# Fitting a nanobody around a methionine

A methionine on a helix of the target, a DUF3846 domain-containing protein from Lentisphaerota, sits at the heart of this site. In the starting nanobody, side chains from CDR1, CDR3 and the framework gather around it, while CDR2 meets a phenylalanine on a nearby target loop. Every structure and outcome here comes from computational prediction, with no binding measured.

Target sequence: MRGIKINPADRTITEVDVPNPNKSLQGLYDLIGCDLVQLVELDRGIILCCDEEGKLKPVTGAFTFFGNEELVIAGNAVILGGDASRFGKLHENIASFDMIVQWVAPEDVPEPKITLIPLAEERI

Starting nanobody: QVQLVESGGGLVQAGGSLRLSCAASGSSVSGFVLGWYRQAPGKERELVAAIDPSGSLTYYADSVKGRFTISRDNAKNTVYLQMNSLKPEDTAVYYCAALDLSTFEVYWGQGTQVTVSS

Co-folded model of the target and the binder:
Amino acid sequence: MRGIKINPADRTITEVDVPNPNKSLQGLYDLIGCDLVQLVELDRGIILCCDEEGKLKPVTGAFTFFGNEELVIAGNAVILGGDASRFGKLHENIASFDMIVQWVAPEDVPEPKITLIPLAEERI
Amino acid sequence: QVQLVESGGGLVQAGGSLRLSCAASGSSVSGFVLGWYRQAPGKERELVAAIDPSGSLTYYADSVKGRFTISRDNAKNTVYLQMNSLKPEDTAVYYCAALDLSTFEVYWGQGTQVTVSS
């Protein structure tokens, strides 16, 4: 199934063949390098697949999109067609994504909002 | 429907400068991402530079950073590429591209030849 892979560590965007993702997510796991995929609809019929835990791991690269800069993706991603219930091949030209991807340095990735309760308070 | 027409290409000596222009017609491109691609003989088309609708965010390929500058004039429906310190490796057909963010459609110009002689 035709898709687009975004590799922010290498700053590359390439066409890829994804093994039938409607049968098994293993192809997406392998291309992204994760075991839990998050789906984000970029537009009608365009699905971004990324690591749901990407910001909770060491970040080697990240990216965002023109017109949606609040969405910061850490790690590799794959773009497919279809919707969240059924993937399809991506019909759009790779240039549609080349012109909107913006690379984000790992140090500029927003931290997840997590409230920590320090164990040190129990030791007082 | 958007039509794109490039101009300003030509023959220039290494170290010289050229300014490419791309005029859009048919619709306003003020809400579009605008870019310049190039294609040398026997090579794949590559993105050289891109600029967001507001003009505040730009992208440059590593091979052109510090030498090329993209800009836009929304009132003239036009995007520019200022090319300085030109090298023989910059020799290519340069294409204007316009991406409609609402549809993800890309419109292409016919291209303009840039030839940099040593």
């Amino acid at each position: 199934m035709r898709g687009i892979k975004i590799n922010p560590a290498d700053r590359t965007i390439t066409e890829v063949d994804v093994p039938n993702p409607n049968k098994s997510l293993q192809g997406l796991y392998d291309l992204i390098g994760c075991d839990l995929v998050q789906l984000v609809e970029l537009d009608r019929g365009i699905i971004l697949c990324c690591d749901e835990e990407g910001k909770l791991k060491p970040v080697t690269g990240a990216f965002t999109f023109f017109g949606n800069e609040e969405l910061v993706i850490a790690g590799n991603a794959v773009i497919l067609g279809g919707d969240a219930s059924r993937f399809g091949k991506l019909h759009e030209n790779i240039a549609s994504f080349d012109m909107i991807v913006q690379w984000v340095a790992p140090e500029d990735v927003p931290e997840p909002k997590i409230t920590l309760i320090p164990l040190a308070e129990e030791r007082i | 429907q958007v039509q794109l027409v490039e101009s300003g290409g030509g023959l220039v000596q290494a170290g010289g400068s050229l300014r490419l222009s791309c005029a859009a017609s048919g619709s306003s491109v003020s809400g579009f991402v605008l870019g310049w691609y190039r294609q040398a003989p026997g090579k794949e088309r590559e993105l050289v530079a891109a600029i967001d609708p507001s003009g505040s965010l730009t992208y440059y390929a590593d091979s052109v950073k510090g030498r090329f500058t993209i800009s836009r004039d929304n009132a003239k429906n036009t995007v520019y590429l200022q090319m300085n310190s030109l090298k023989p490796e910059d020799t290519a057909v340069y294409y204007c591209a316009a991406l409609d963010l609402s549809t993800f459609e890309v419109y292409w110009g016919q291209g303009t030849q840039v030839t940099v002689s040593s």

Numbering runs sequentially along each chain, not by an antibody scheme, which makes those two target residues Met99 and Phe66. Each round tests a substitution in the nanobody against the baseline, the best design so far.

## 1. What does Phe104Leu do in CDR3?

Phe104Leu is predicted to weaken binding. The binder's Phe104 lies against target residues Asp43, Ile46, Ser96, Phe97 and Ile100, and its backbone forms a hydrogen bond with Ser96. Leucine keeps that bond but loses the packing. It is hydrophobic too, so the likely shortfall is in size and shape. Phenylalanine stays.

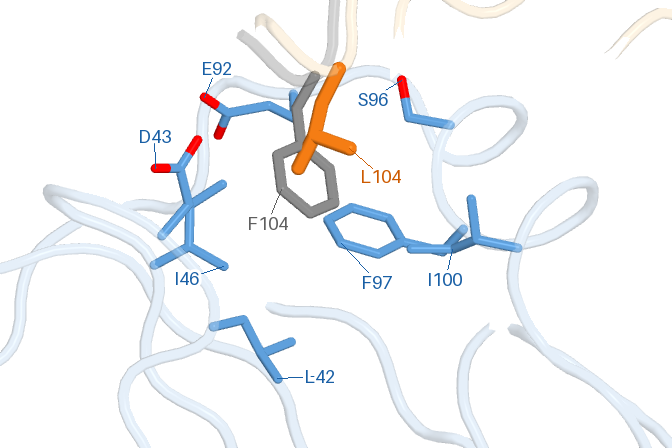
Phe104Leu, with the old side chain in gray, the new one in orange and target residues, including Ile46, Ser96, Phe97 and Ile100, in blue. Here and below, any dashes link polar atoms that lie close in one sampled model; the discussion ignores those that don't recur across predictions.

## 2. How does Ala50Trp fare in CDR2?

With Ala50Trp, computed binding goes up. Alanine only grazes the target's Met99, whereas tryptophan rests against Phe66, Met99 and Gln102 and forms a hydrogen bond to the backbone of Asp98. The binder's Leu47 loses its contact with Met99, but filling space with a large ring that also carries a hydrogen bond donor appears to be worth that cost. Trp50 joins the baseline.

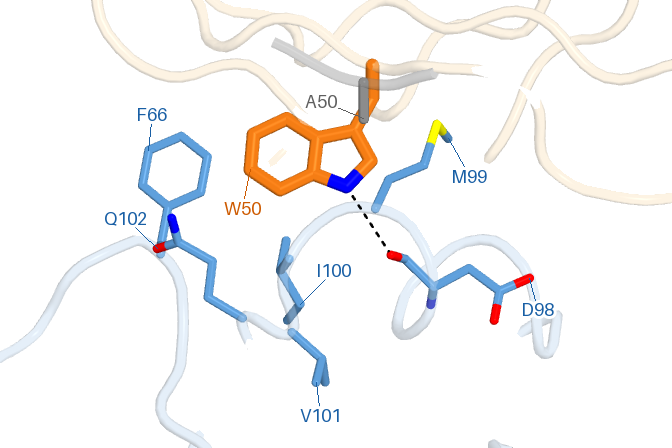
Ala50Trp beside target residues Phe66, Asp98, Met99 and Gln102.

## 3. What happens when Leu57Lys adds a charge?

Leu57Lys leaves computed binding about the same. Lysine at this CDR2 position retains leucine's contact with the target's Phe66 and adds a salt bridge to Glu69 in the same loop. Elsewhere, the binder's Val33 loses touch with Phe66, and its Lys65 comes near the target's like-charged Arg11. These changes may cancel out, or the salt bridge may be worth little in competition with water. Leucine is kept.

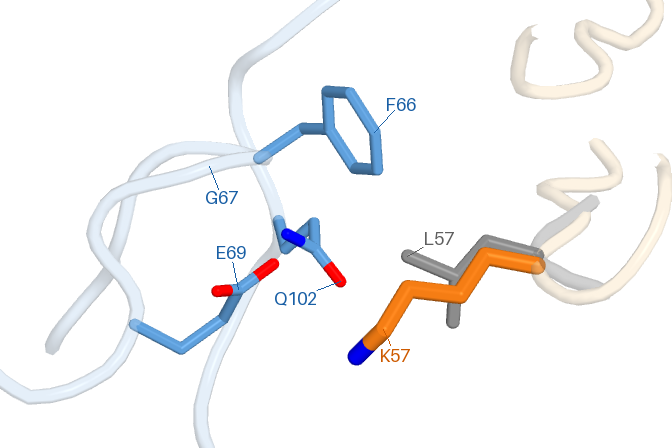
Leu57Lys with target residues Phe66, Gly67, Glu69 and Gln102.

## 4. What is the effect of Leu101Gly?

Computed binding goes down with Leu101Gly. The binder's Leu101, in CDR3, leans on the target's Phe66, and glycine makes no lasting contact in its place. Lost hydrophobic packing is the simplest explanation, though glycine may also loosen the loop. The baseline is unchanged.

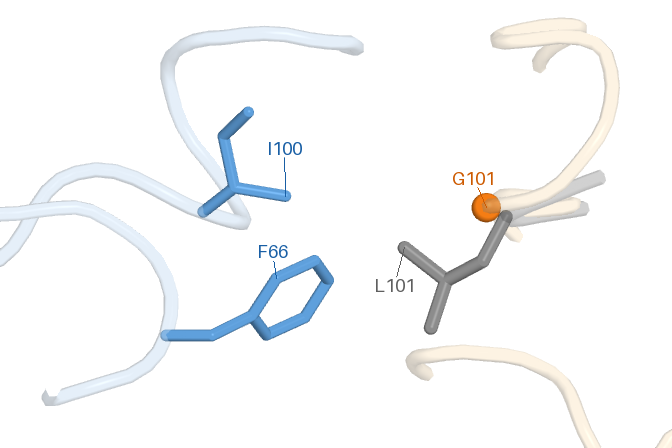
Leu101Gly near target residues Phe66 and Ile100.

## 5. How does an amide behave in Leu57Gln?

Leu57Gln makes no appreciable difference to predicted binding. Glutamine still touches the target's Phe66 and adds a hydrogen bond to Gln102. Polar groups give up bonds to water when they pair with each other, which may be why the new bond brings no net gain. The substitution is not carried forward.

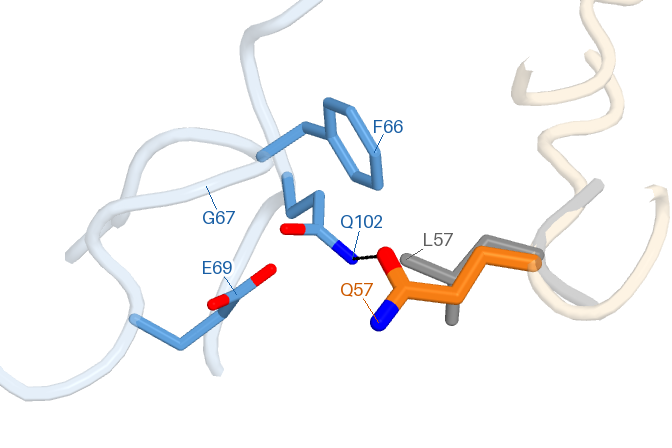
Leu57Gln alongside target residues Phe66 and Gln102.

## 6. What comes of changing rings with Trp50Phe?

Trp50Phe is predicted to diminish binding. Phenylalanine reaches the target's Met99 but gives up tryptophan's contacts with Phe66 and Gln102. Having no ring NH, it also loses the hydrogen bond to the backbone of Asp98. Both reach and hydrogen bonding may matter, and this round cannot separate them. Trp50 remains.

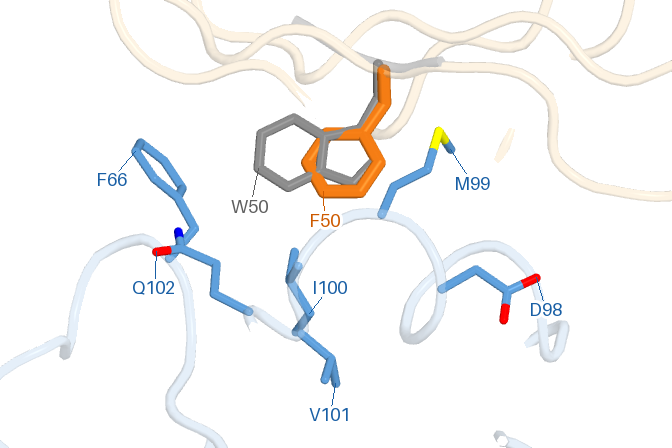
Trp50Phe among target residues Phe66, Asp98, Met99 and Gln102.

## 7. How does CDR3 respond to Leu99Trp?

Leu99Trp sends computed binding sharply down. The binder's Leu99 sits against Ser96 and Met99 on the target helix. With tryptophan there, the prediction finds no reliable arrangement of the complex, so there are no new contacts to interpret. The double ring is plausibly too bulky for the space, and leucine stays.

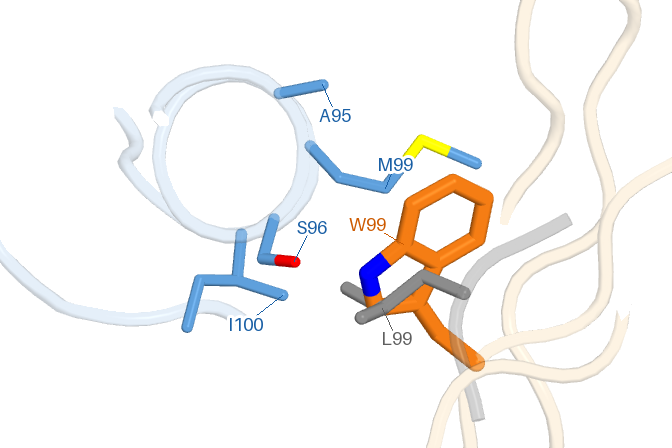
Leu99Trp by target residues Ala95, Ser96, Met99 and Ile100.

## 8. What follows from Phe104Ala?

Phe104Ala is predicted to weaken binding greatly. As in round 1, the backbone hydrogen bond to the target's Ser96 survives while the packing against Asp43, Ile46, Ser96, Phe97 and Ile100 disappears. Together, the two rounds suggest that the backbone bond cannot make up for an unfilled patch, and that a smaller replacement costs more. The baseline keeps Phe104.

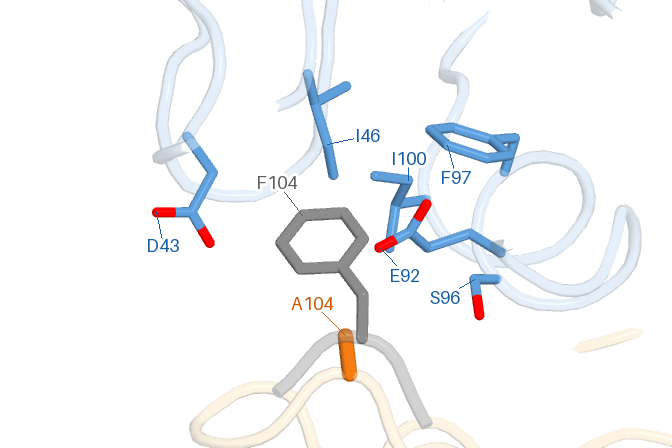
Phe104Ala with target residues Asp43, Ile46, Ser96, Phe97 and Ile100.

## 9. What does an aromatic ring do in Leu57Tyr?

Leu57Tyr is predicted to strengthen binding. Where leucine touches the target's Phe66, tyrosine lies against Gln102 on a target strand. A broad, flat ring may cover this surface better than leucine, lysine or glutamine can, though the exchange of contacts alone does not explain the gain. Tyr57 is carried forward with Trp50.

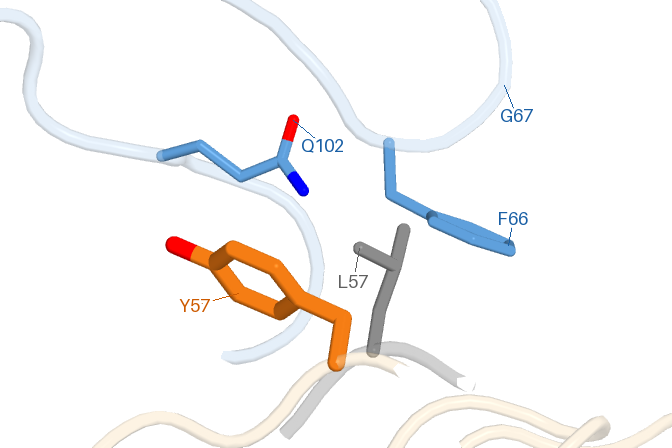
Leu57Tyr next to target residues Phe66, Gly67 and Gln102.

## 10. How does Tyr59Arg play out?

Tyr59Arg is predicted to boost binding. Tyrosine at this CDR2 position hardly reaches the target's Trp103. Arginine packs against that ring, forms a salt bridge with Asp98 and donates hydrogen bonds to the target backbone at Asp98 and Val101. Its long chain and positively charged tip seem well matched to a spot offering an aromatic face, an acid and backbone carbonyls.

Its neighbors gain contacts too: the binder's Trp50 touches the target's Phe66 again, Tyr57 meets the target's Gly67, and Thr58 makes a backbone hydrogen bond to the target's Gln102. Arg59 enters the baseline.

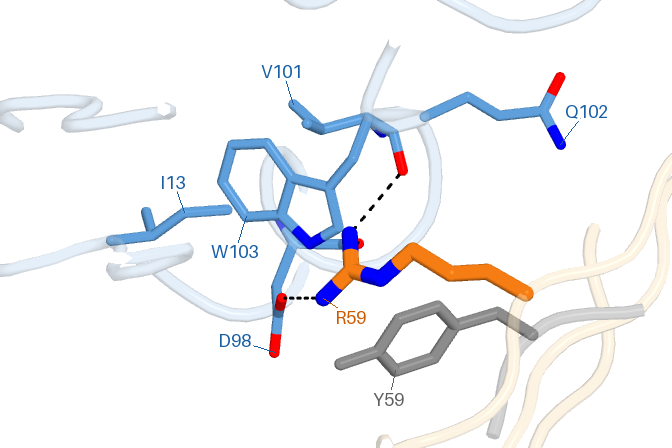
Tyr59Arg facing target residues Asp98, Val101, Gln102 and Trp103.

## 11. What about arginine nearby, with Tyr57Arg?

Computed binding goes down with Tyr57Arg. In the current baseline, Tyr57 covers target residues Phe66, Gly67 and Gln102. Arginine keeps Phe66 but trades the others for packing and a salt bridge with Glu69. As with lysine in round 3, pairing with that acid yields no overall benefit, and here it apparently fails to replace the ring's packing. Tyrosine stays.

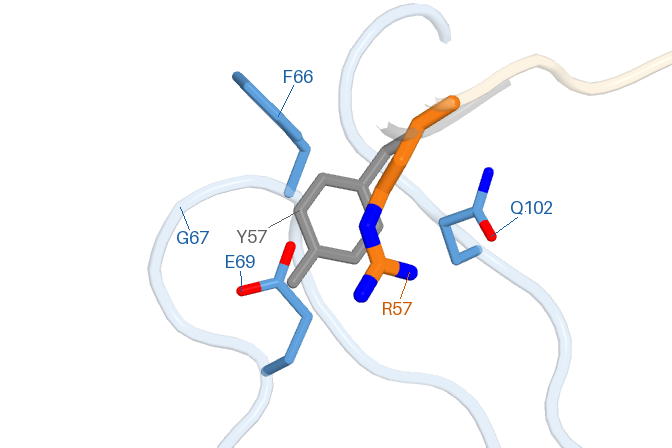
Tyr57Arg amid target residues Phe66, Gly67, Glu69 and Gln102.

## 12. Where does Leu99Phe lead?

Leu99Phe is predicted to diminish binding severely. Phenylalanine preserves leucine's contacts with the target's Ser96 and Met99 and even adds Ile100, so the contacts do not account for the drop. Given the tryptophan result in round 7, a reasonable inference is that a rigid aromatic ring crowds this position. The binder keeps Leu99.

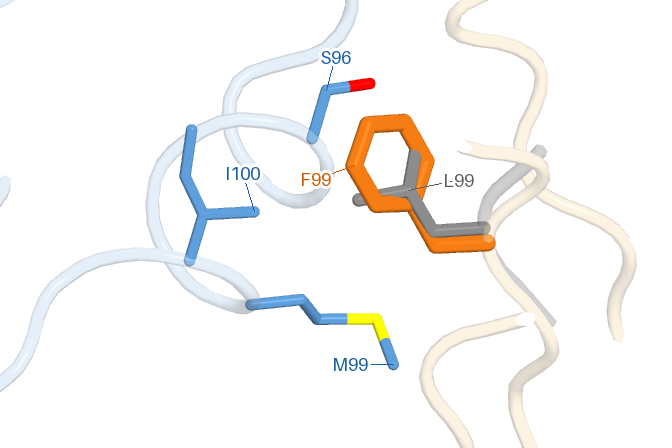
Leu99Phe against target residues Ser96, Met99 and Ile100.

## 13. What does the longer side chain of Ala97Met do?

With Ala97Met, computed binding goes down steeply. The binder's Ala97, in CDR3, touches the target's Met99 with just a methyl group, and the methionine variant cannot be placed on the target with any confidence. The longer chain probably competes for the space that Met99 occupies. Alanine is retained.

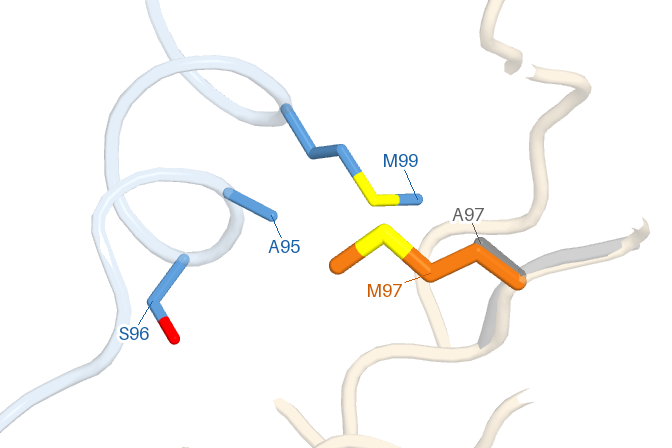
Ala97Met, laid onto the earlier design's pose, with target residues Ala95, Ser96 and Met99.

## 14. How does Val33Tyr fare in CDR1?

Val33Tyr is predicted to weaken binding by a wide margin. The binder's compact Val33 contacts both Phe66 and Met99 of the target. Tyrosine leaves the modelled complex too uncertain to read, perhaps because its ring cannot fit where valine does. Valine stays.

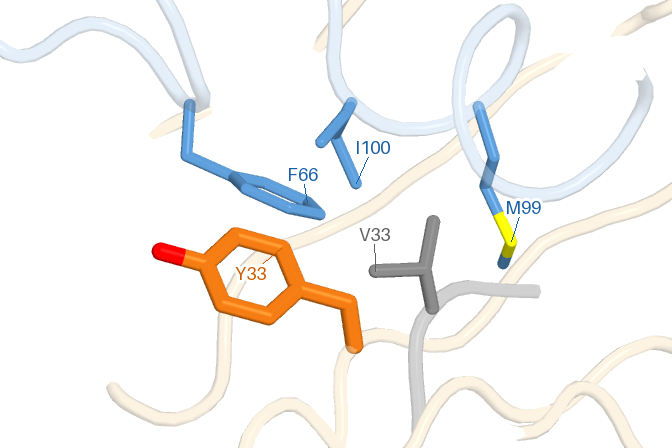
Val33Tyr near target residues Phe66, Met99 and Ile100.

## 15. What changes with Arg59Ala?

Arg59Ala takes computed binding down. Alanine has no stable contact with the target, so the salt bridge to Asp98, the hydrogen bonds to the target backbone and the packing against Trp103 all vanish. The binder's Thr58 also loses its bond to the target's Gln102.

Binder residues Tyr37, Tyr57 and Val106 pick up packing with the target's Asp98, Glu69 and Met99, respectively, but apparently too little to compensate. This suggests that the gain in round 10 reflects arginine's own interactions more than the removal of tyrosine. Arg59 is kept.

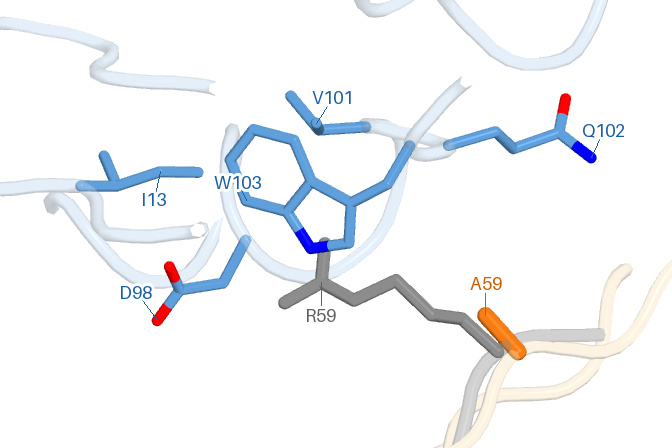
Arg59Ala opposite target residues Asp98, Val101, Gln102 and Trp103.

## The resulting design

The best design overall is the baseline from round 10, carrying Ala50Trp, Leu57Tyr and Tyr59Arg, all in CDR2. Its computed binding is far stronger than that of the starting nanobody, and its interface is predicted with confidence.

Final nanobody: QVQLVESGGGLVQAGGSLRLSCAASGSSVSGFVLGWYRQAPGKERELVAWIDPSGSYTRYADSVKGRFTISRDNAKNTVYLQMNSLKPEDTAVYYCAALDLSTFEVYWGQGTQVTVSS

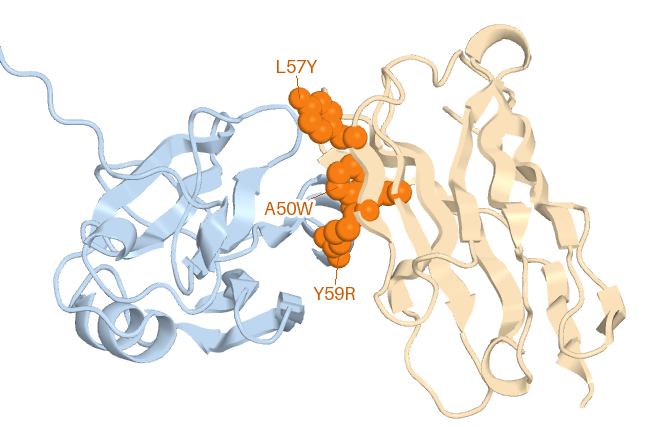
The whole final complex, with the target in pale blue, the binder in pale orange and the side chains that differ from the start as orange spheres.

## What this target wants from a binder

Around the target's Met99, the predictions favor compact aliphatic side chains: Val33, Ala97 and Leu99 on the binder. Every enlargement tried at these positions sharply lowers computed binding. Size is welcome at binder position 104, where phenylalanine covers the patch around the target's Ile46 and Ile100, and at 50, where tryptophan spans the target's Phe66, Met99 and Gln102 while bonding to its backbone. The binder's Leu101 adds useful hydrophobic contact with Phe66.

Along the target strand from Val101 to Trp103, the predictions favor tyrosine at binder position 57 for packing and arginine at 59, where it engages the target's Asp98, Trp103 and backbone together.

They argue against shrinking binder positions 50, 59, 101 or 104, against adding bulk at 33, 97 or 99, and against giving up the ring at 57 for a salt bridge to the target's Glu69.